Target, the molybdenum cofactor biosynthesis protein MoaE from Nitrososphaeria: MLEPGVYDKGEVKLPSVMSGLLSNLPIDAGAVMVFIGVAREIGKDDKKVIRVEIEAYDEHANRAIRKICDEVREKYKLSLARIYHLKGSFKIGEPMVFVVVAGRSRRQAYPALKEAIERYKKEPAMWKKEVYIDESWAWIKE

Starting minibinder, 64 residues: SNYRISENAQKLLEEKREDLEELIRDLSEEFPGFEITADLFPPGEESVLGILDPINVEITAERV

Predicted starting complex, target first:
């Protein structure tokens, strides 16, 4: 199973994440939840987005992502927590991030997933660029 | 759902739904010990987790 961190677009795919996860899930894990963040069409100032470009400082982003996963796993007593964030160029509707939590039940998994999602948007050294239909662009803080 | 969803967003949602349905079917056949569901949230809708992101996918797998 891949280590949590930042990957180039195409290196991590949802079917492979799901198959690897369910094949290797600890027997005491009763519930798995996966969040998939996708590139959106409506961006800053309601401008129409044609693509999203994501850059990362890989060393920092990997450390931050691993820290989030470890802390969430321990805090919520999960069997596992994983974040796979992609970088590169994304058309609207393409996945940019996978957040995975697995625990005894939904009772642990729901709050853990919410915290992991809120933290991956802010803590890793990553930048999102929205490119608009009028050929302008902006860097977006989340 | 909001009536003002763009045609492009609606098309992308439909394509995502078809891909997702195929994935869930394949996973359910491979892993019959799990009940697997997916939810797709169009722009402007709040997910089950109370997260207001544009288009989200949430997949849940529970042992049966």
């Amino acid at each position: 199973m891949l280590e949590p961190g930042v990957y180039d677009k195409g290196e991590v795919k949802l079917p492979s994440v799901m198959s690897g996860l369910l094949s290797n899930l600890p027997i005491d894990a009763g519930a798995v939840m996966v969040f998939i963040g996708v590139a959106r069409e409506i961006g800053k100032d309601d401008k129409k987005v044609i693509r999203v470009e994501i850059e990362a400082y890989d060393e920092h982003a990997n450390r931050a992502i691993r820290k989030i996963c470890d802390e969430v796993r321990e805090k919520y007593k999960l069997s596992l927590a994983r974040i796979y964030h992609l970088k590169g160029s994304f058309k609207i509707g393409e996945p940019m991030v996978f957040v995975v939590v697995a625990g005894r039940s939904r009772r642990q998994a729901y709050p853990a997933l919410k915290e992991a999602i809120e933290r991956y948007k802010k803590e890793p050294a990553m930048w999102k660029k929205e490119v608009y239909i009028d050929e302008s662009w902006a860097w977006i803080k989340e | 759902s909001n009536y003002r969803i763009s045609e492009n967003a609606q098309k992308l949602l439909e394509e995502k739904r078809e891909d997702l349905e195929e994935l869930i079917r394949d996973l359910s056949e491979e892993f019959p010990g799990f009940e697997i569901t997916a939810d797709l949230f169009p722009p402007g809708e709040e997910s089950v987790l109370g997260i207001l992101d544009p288009i989200n996918v949430e997949i849940t797998a529970e042992r049966v």

The site is an exposed strand edge, target G30 to V38, with hydrophobic surface on either side. The binder's second strand pairs with it through backbone hydrogen bonds. On one side, the binder's helix lies against the target helix spanning L14 to S23, and its early turns reach target loop residues E41 and I92. On the other, a binder loop meets the target helix carrying Y110, L113, I117 and K121.

Nothing here is measured: the structures are computed, and each outcome is a prediction drawn from the modelled interface. Every candidate is made from, and compared with, the parent sequence, meaning the best design so far. Mutations always refer to the binder.

The first candidate is N56->H, in the pairing strand, where the asparagine rests against target F35. Predicted binding is stronger, and the mutation is kept. Histidine holds the same contact, while binder D53 now also touches target F35 and binder I55 reaches target R40. A flat imidazole ring may suit its aromatic neighbour better than an amide does.

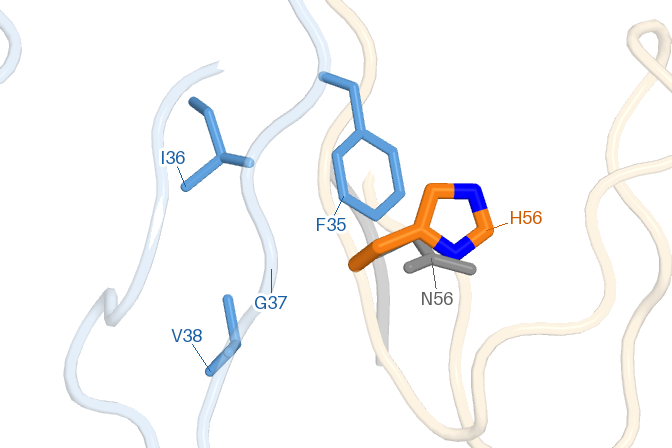
N56->H beside target F35, I36 and V38, with the old side chain gray, the new one orange and target residues blue. Throughout, dashed lines are the polar contacts of just the one model drawn; the text goes by what most predictions agree on, which may be fewer bonds.

Next come D53->Q, H56->V and T60->Y together. In the parent sequence, loop residue D53 forms a salt bridge with target K121, both D53 and H56 contact target F35, and strand residue T60 grazes target V32 and M33. Predicted binding weakens, so the set is dropped. The tyrosine gains contact with target M33 and Y110 and the valine stays on F35, but the glutamine hardly reaches either old partner. Losing the charge pair is a plausible cost, though the mutations cannot be separated.

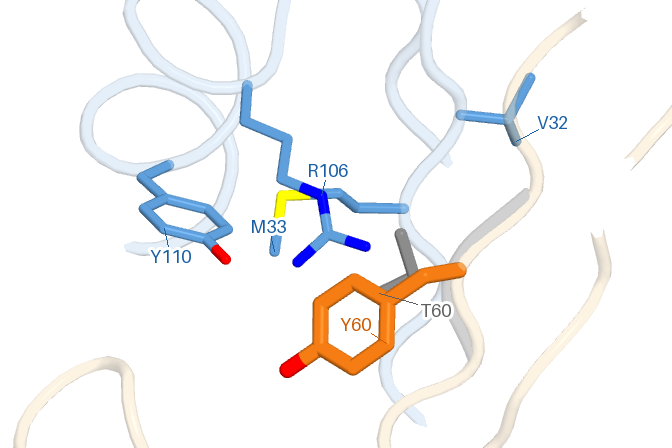
T60->Y with target V32, M33, R106 and Y110.

P54->E replaces a loop proline that leans on target R40. The prediction is for stronger binding, and this becomes the parent sequence. E54 takes over the salt bridge to target K121 from binder D53, and binder L49 gains contact with target F35 and I117. Removing the rigid proline may let the loop settle while the long glutamate preserves the charge pair.

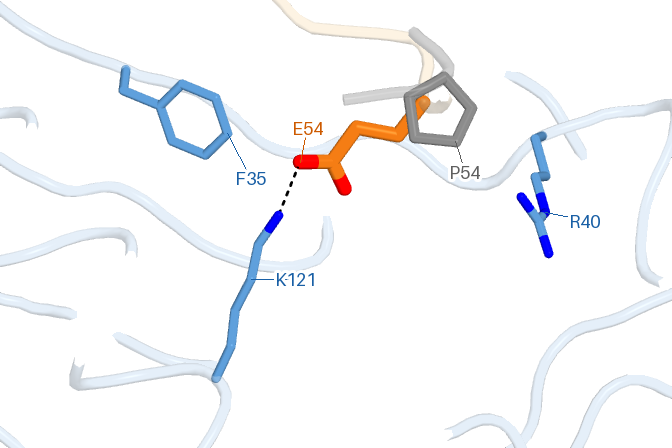
P54->E with target F35, R40 and K121.

A61->E alters a strand residue whose backbone hydrogen-bonds to target V32. Predicted binding is far weaker, and alanine stays. The complex cannot be modelled reliably, leaving no new contacts to read. Strand side chains alternate faces, so this one should point the same way as binder I59, toward hydrophobic surface where burying a charge would be costly.

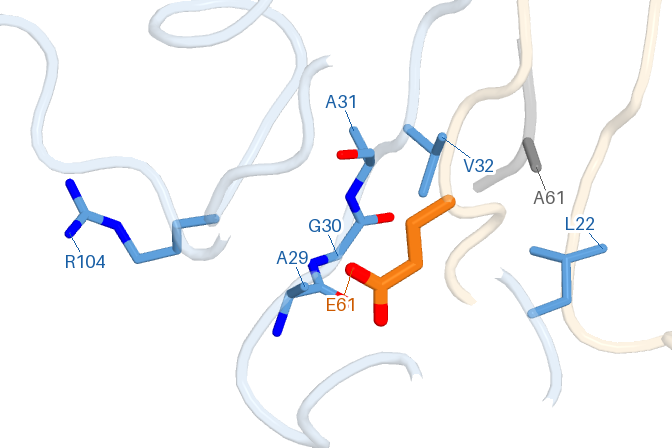
A61->E laid onto the parent's pose, near target L22, A31 and V32.

In the same strand, V57->Q changes a valine that meets target I36 through both backbone pairing and side-chain contact. The candidate is set aside with much weaker predicted binding. No dependable placement emerges. Valine favors strand geometry and offers a nonpolar surface, and a flexible, polar glutamine probably gives up both advantages.

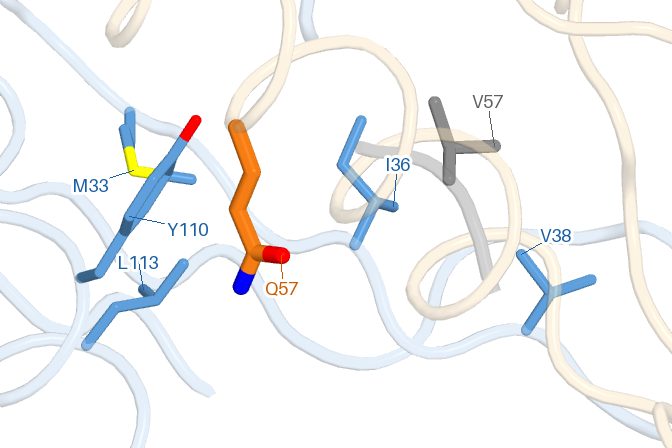
V57->Q superimposed on the parent's pose, with target I36 and V38.

T60->V swaps a hydroxyl for a methyl on the strand residue that skims target V32 and M33. Predicted binding is about the same, so the parent sequence stands. Valine sits more firmly against target M33, but the two side chains are so alike in shape that this seems to matter little.

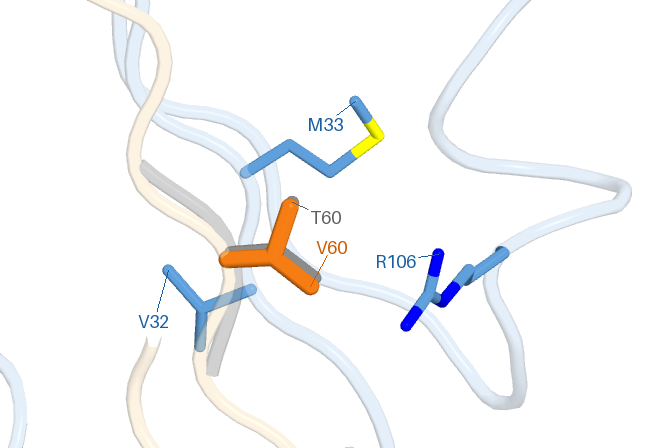
T60->V with target V32, M33 and R106.

I59->M, T60->W and R63->V all fall in the pairing strand. I59 nestles against target L14, M18 and V34, and T60 lightly touches target V32 and M33. R63 hydrogen-bonds to the backbone of target P26, I27 and A29 and pairs with target G30. Binding is predicted to be far weaker, and none is kept. Tryptophan spreads over target M33, R106 and Y110, but methionine loses side-chain contact with V34, and valine retains only G30. Backbone pairing survives, suggesting that the cost lies in the side chains, perhaps in arginine's lost hydrogen bonds.

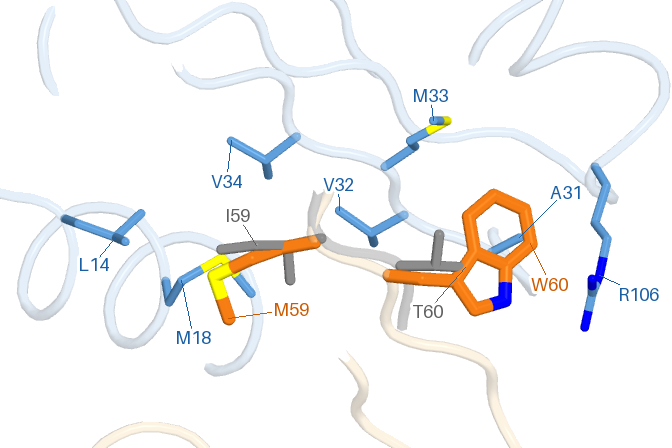
I59->M and T60->W with target L14, M18, M33, V34 and R106.

Another candidate combines L49->F, A61->L and E62->Y. Loop residue L49 touches target F35, L113 and I117, A61 pairs with target V32, and E62 lies on target A31 and forms a salt bridge with target R106. Predicted binding falls sharply, leaving the parent sequence in place. Phenylalanine trades target F35 and I117 for M33, leucine reaches target M18, L22 and V32, and tyrosine replaces the salt bridge with a hydrogen bond. The altered loop fit, crowding at position 61 or the missing charge could each contribute.

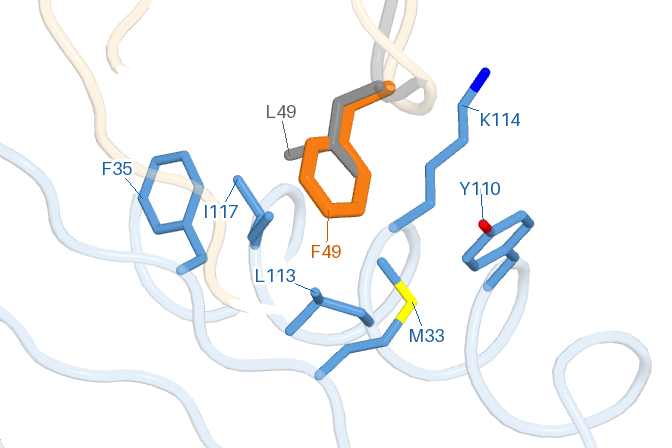
L49->F among target M33, F35, L113 and I117.

A9->D and E30->K in the helix are tried with I59->D in the strand. A9 touches target E41, E30 just brushes target S19, and I59 sits among target L14, M18 and V34. The result is far weaker predicted binding, and the set is discarded. With no trustworthy model of the complex, the reasons are inferred: one aspartate would face a hydrophobic patch, and the other would approach a like charge.

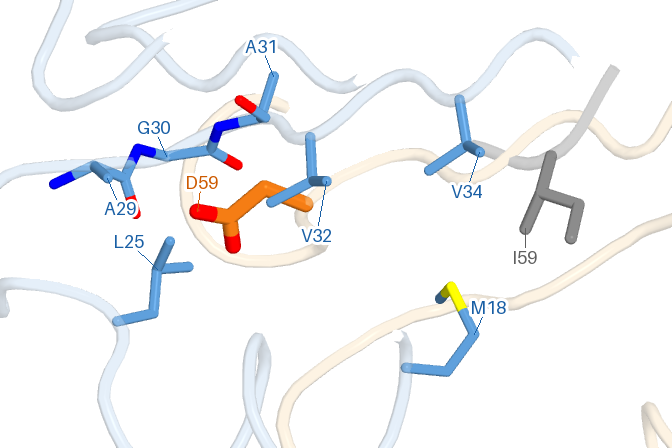
I59->D placed on the parent's pose, with target M18, V32 and V34.

L20->V, F31->M and V57->A each trim a hydrophobic side chain. Helix residue L20 is marginally in contact with target L14, loop residue F31 covers target S19, L22 and S23, and V57 lies on target I36. Predicted binding is much weaker, and the parent sequence is retained. The binder cannot be placed with confidence. Thinning several nonpolar positions at once may loosen the interface or the binder's own core.

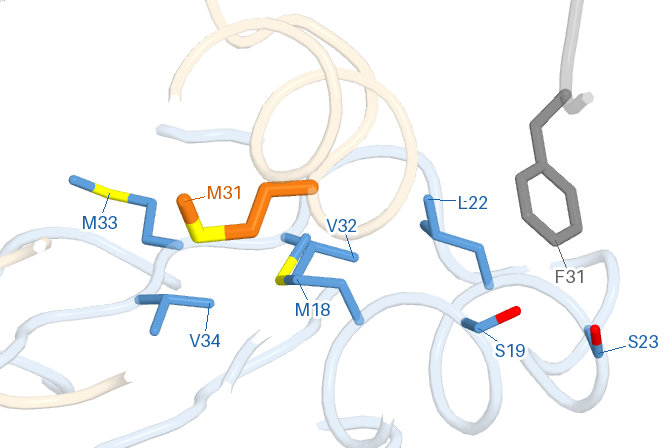
F31->M overlaid on the parent's pose, near target S19, L22 and S23.

F31->Y adds a hydroxyl to the ring lying across target S19, L22 and S23. Predicted binding is essentially unchanged, and phenylalanine remains. Tyrosine preserves those contacts and adds a hydrogen bond to the backbone of target S19. That bond may only repay the cost of taking the hydroxyl out of water.

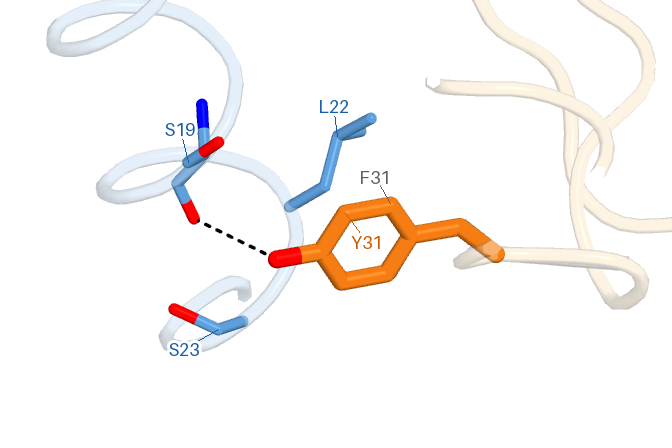
F31->Y against target S19, L22 and S23.

V57->Y puts an aromatic ring at the strand position paired with, and resting on, target I36. Weaker predicted binding rules it out. Tyrosine keeps the pairing and extends to target V38, so the contacts do not explain the decline. Taken with the glutamine result, it suggests a preference for a compact, branched, nonpolar residue.

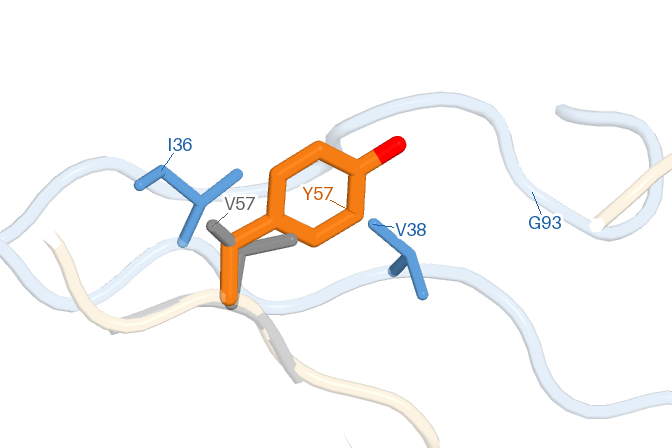
V57->Y with target I36, V38 and G93.

L49->Y changes only the loop leucine set among target F35, L113 and I117. Predicted binding is far weaker, so leucine stays. Tyrosine touches target K114 and I117 and leaves F35 and L113. As with the earlier phenylalanine, a rigid ring seems unable to take the leucine's seat, and here one mutation is enough for a large loss.

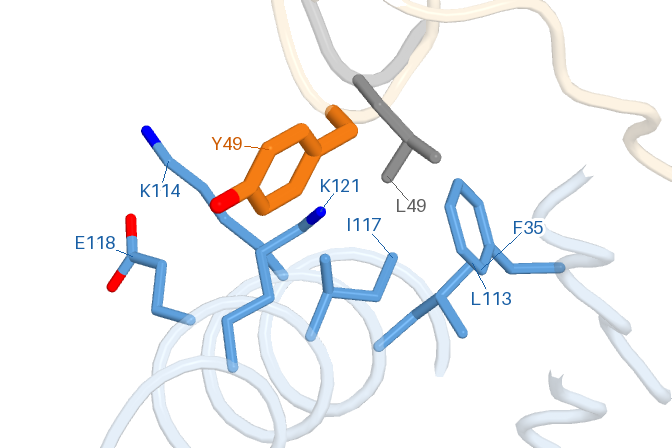
L49->Y with target F35, L113, K114 and I117.

F31->I exchanges the ring over target S19, L22 and S23 for a branched aliphatic group. The candidate is predicted to bind more weakly and is not adopted. Isoleucine still meets target S19 and L22 but falls short of S23. Since tyrosine is tolerated, the breadth of an aromatic ring probably matters on this helix surface.

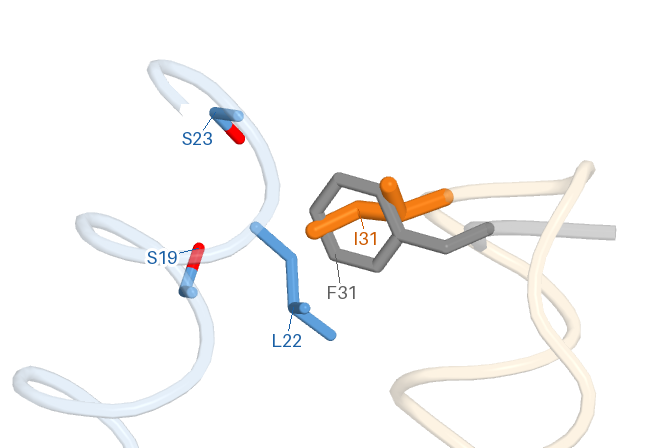
F31->I beside target S19, L22 and S23.

R4->H, A61->I and R63->E span both ends of the binder. R4 grazes target I42, A61 pairs with target V32, and R63 hydrogen-bonds to the target backbone between P26 and G30. Predicted binding comes out weaker, and the parent sequence holds. Histidine remains peripheral and isoleucine adds contact with target M18 and L22, while glutamate has no stable partner. Backbone carbonyls need a hydrogen-bond donor, which a glutamate side chain is not, making position 63 a likely but unisolated cause.

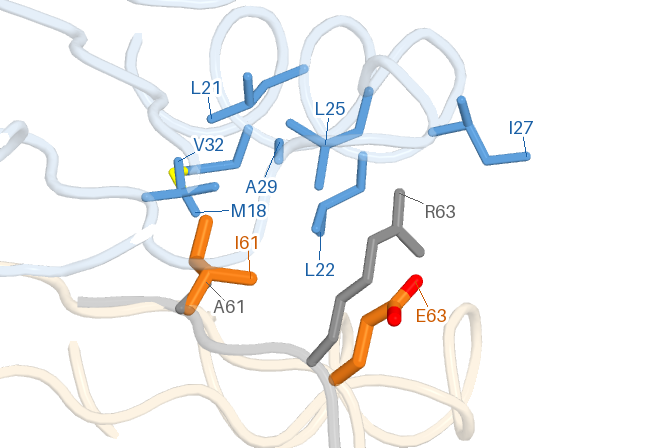
A61->I and R63->E with target M18, L22, I27, A29 and V32.

S6->R replaces a loop serine, just before the helix, that hydrogen-bonds to target E41. This weakens predicted binding and is not carried forward. Despite the opposite charges, arginine makes only glancing contact with E41, and the hydrogen bonds disappear. The short serine probably offers a geometry that the long side chain cannot reproduce.

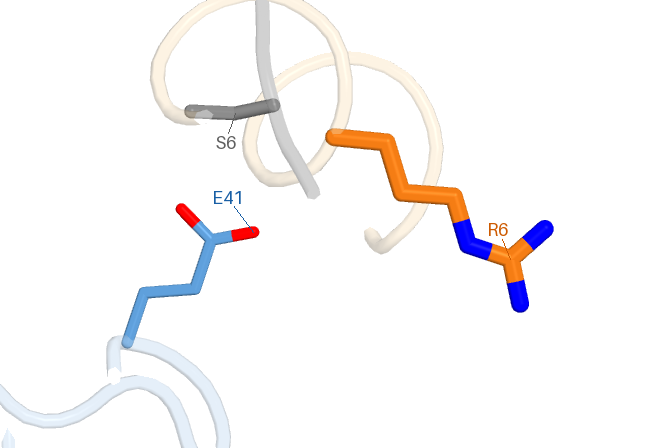
S6->R next to target E41.

L12->R, V48->I and T60->V come as a group. Helix residue L12 touches target I92, loop residue V48 rests on target Y110, and T60 skims target V32 and M33. Predicted binding is stronger, and all three enter the parent sequence. Arginine lies along target K91 and I92 despite the lysine's like charge, and binder A9 and L13 join it at I92. I48 stays on target Y110 and adds a hydrogen bond from its own backbone, while V60 contacts target M33. T60->V was neutral alone, so the gain may come from the other mutations or from the combination.

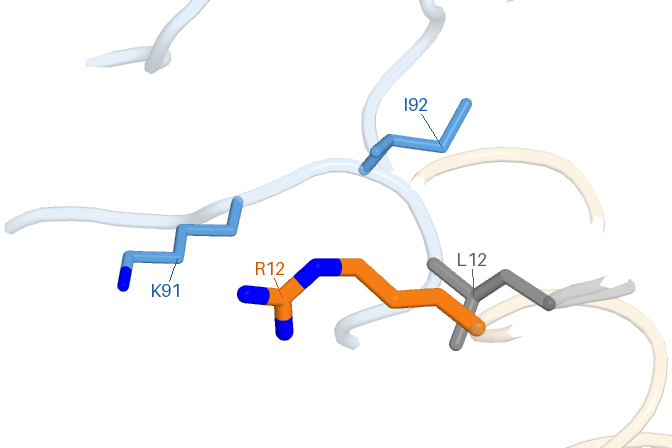
L12->R with target K91 and I92.

L27->V, L49->V and I59->V shorten side chains in the helix, loop and strand. L27 touches target M18, L49 now meets target F35, Y110, L113 and I117, and I59 contacts target L14, M18 and V34. Much weaker binding is predicted, and the mutations are dropped. V27 still reaches target M18, but V49 loses target Y110 and V59 no longer packs against target L14 or V34. The hydrogen bond from binder I48 also goes. Together the valines probably underfill the hydrophobic surfaces.

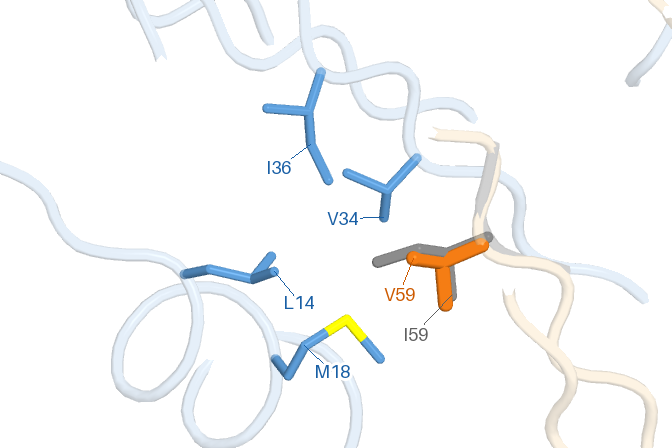
I59->V with target L14, M18, V34 and I36.

The best design overall carries L12->R, V48->I, P54->E, N56->H and T60->V. Its predicted binding is far stronger than the starting design's, and its interface is modelled with confidence.

Final sequence: SNYRISENAQKRLEEKREDLEELIRDLSEEFPGFEITADLFPPGEESILGILDEIHVEIVAERV

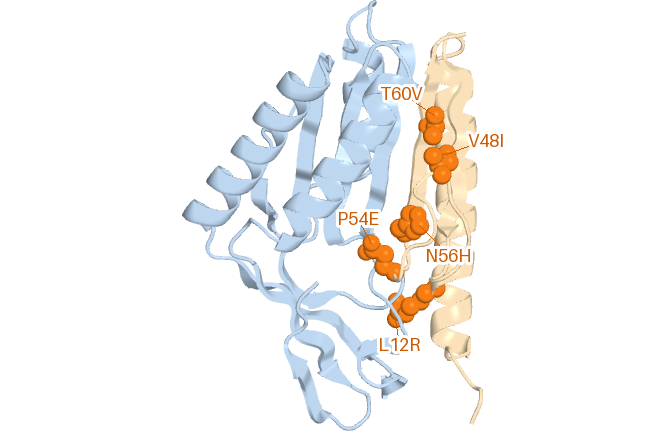
The final complex, with the target pale blue, the binder pale orange and side chains that differ from the start as orange spheres.

For this target, the predictions favor a binder strand that pairs with the exposed edge from target G30 to V38 and carries closely fitted nonpolar side chains. That means valine at binder position 57, against target I36, and isoleucine at 59, among target L14, M18 and V34. No replacement improves on alanine at 61. Flanking the strand, they favor leucine at binder position 49 and an aromatic ring at 31.

Around this core, the favored binder residues are histidine at 56 against target F35, glutamate at 54 for target K121, and serine at 6 for target E41. Binder E62, facing target R106, and R63, donating hydrogen bonds to the target's loop backbone, also look worth keeping. Their support, like that for binder I59, R12 and I48, comes only from grouped mutations. Binder position 60 accepts threonine or valine.

The predictions disfavor polar or charged residues on the strand's hydrophobic face, rings at binder positions 49 and 57, and shrinking several core side chains at once. Added bulk often makes new contacts without strengthening predicted binding, so fit appears to matter more than size.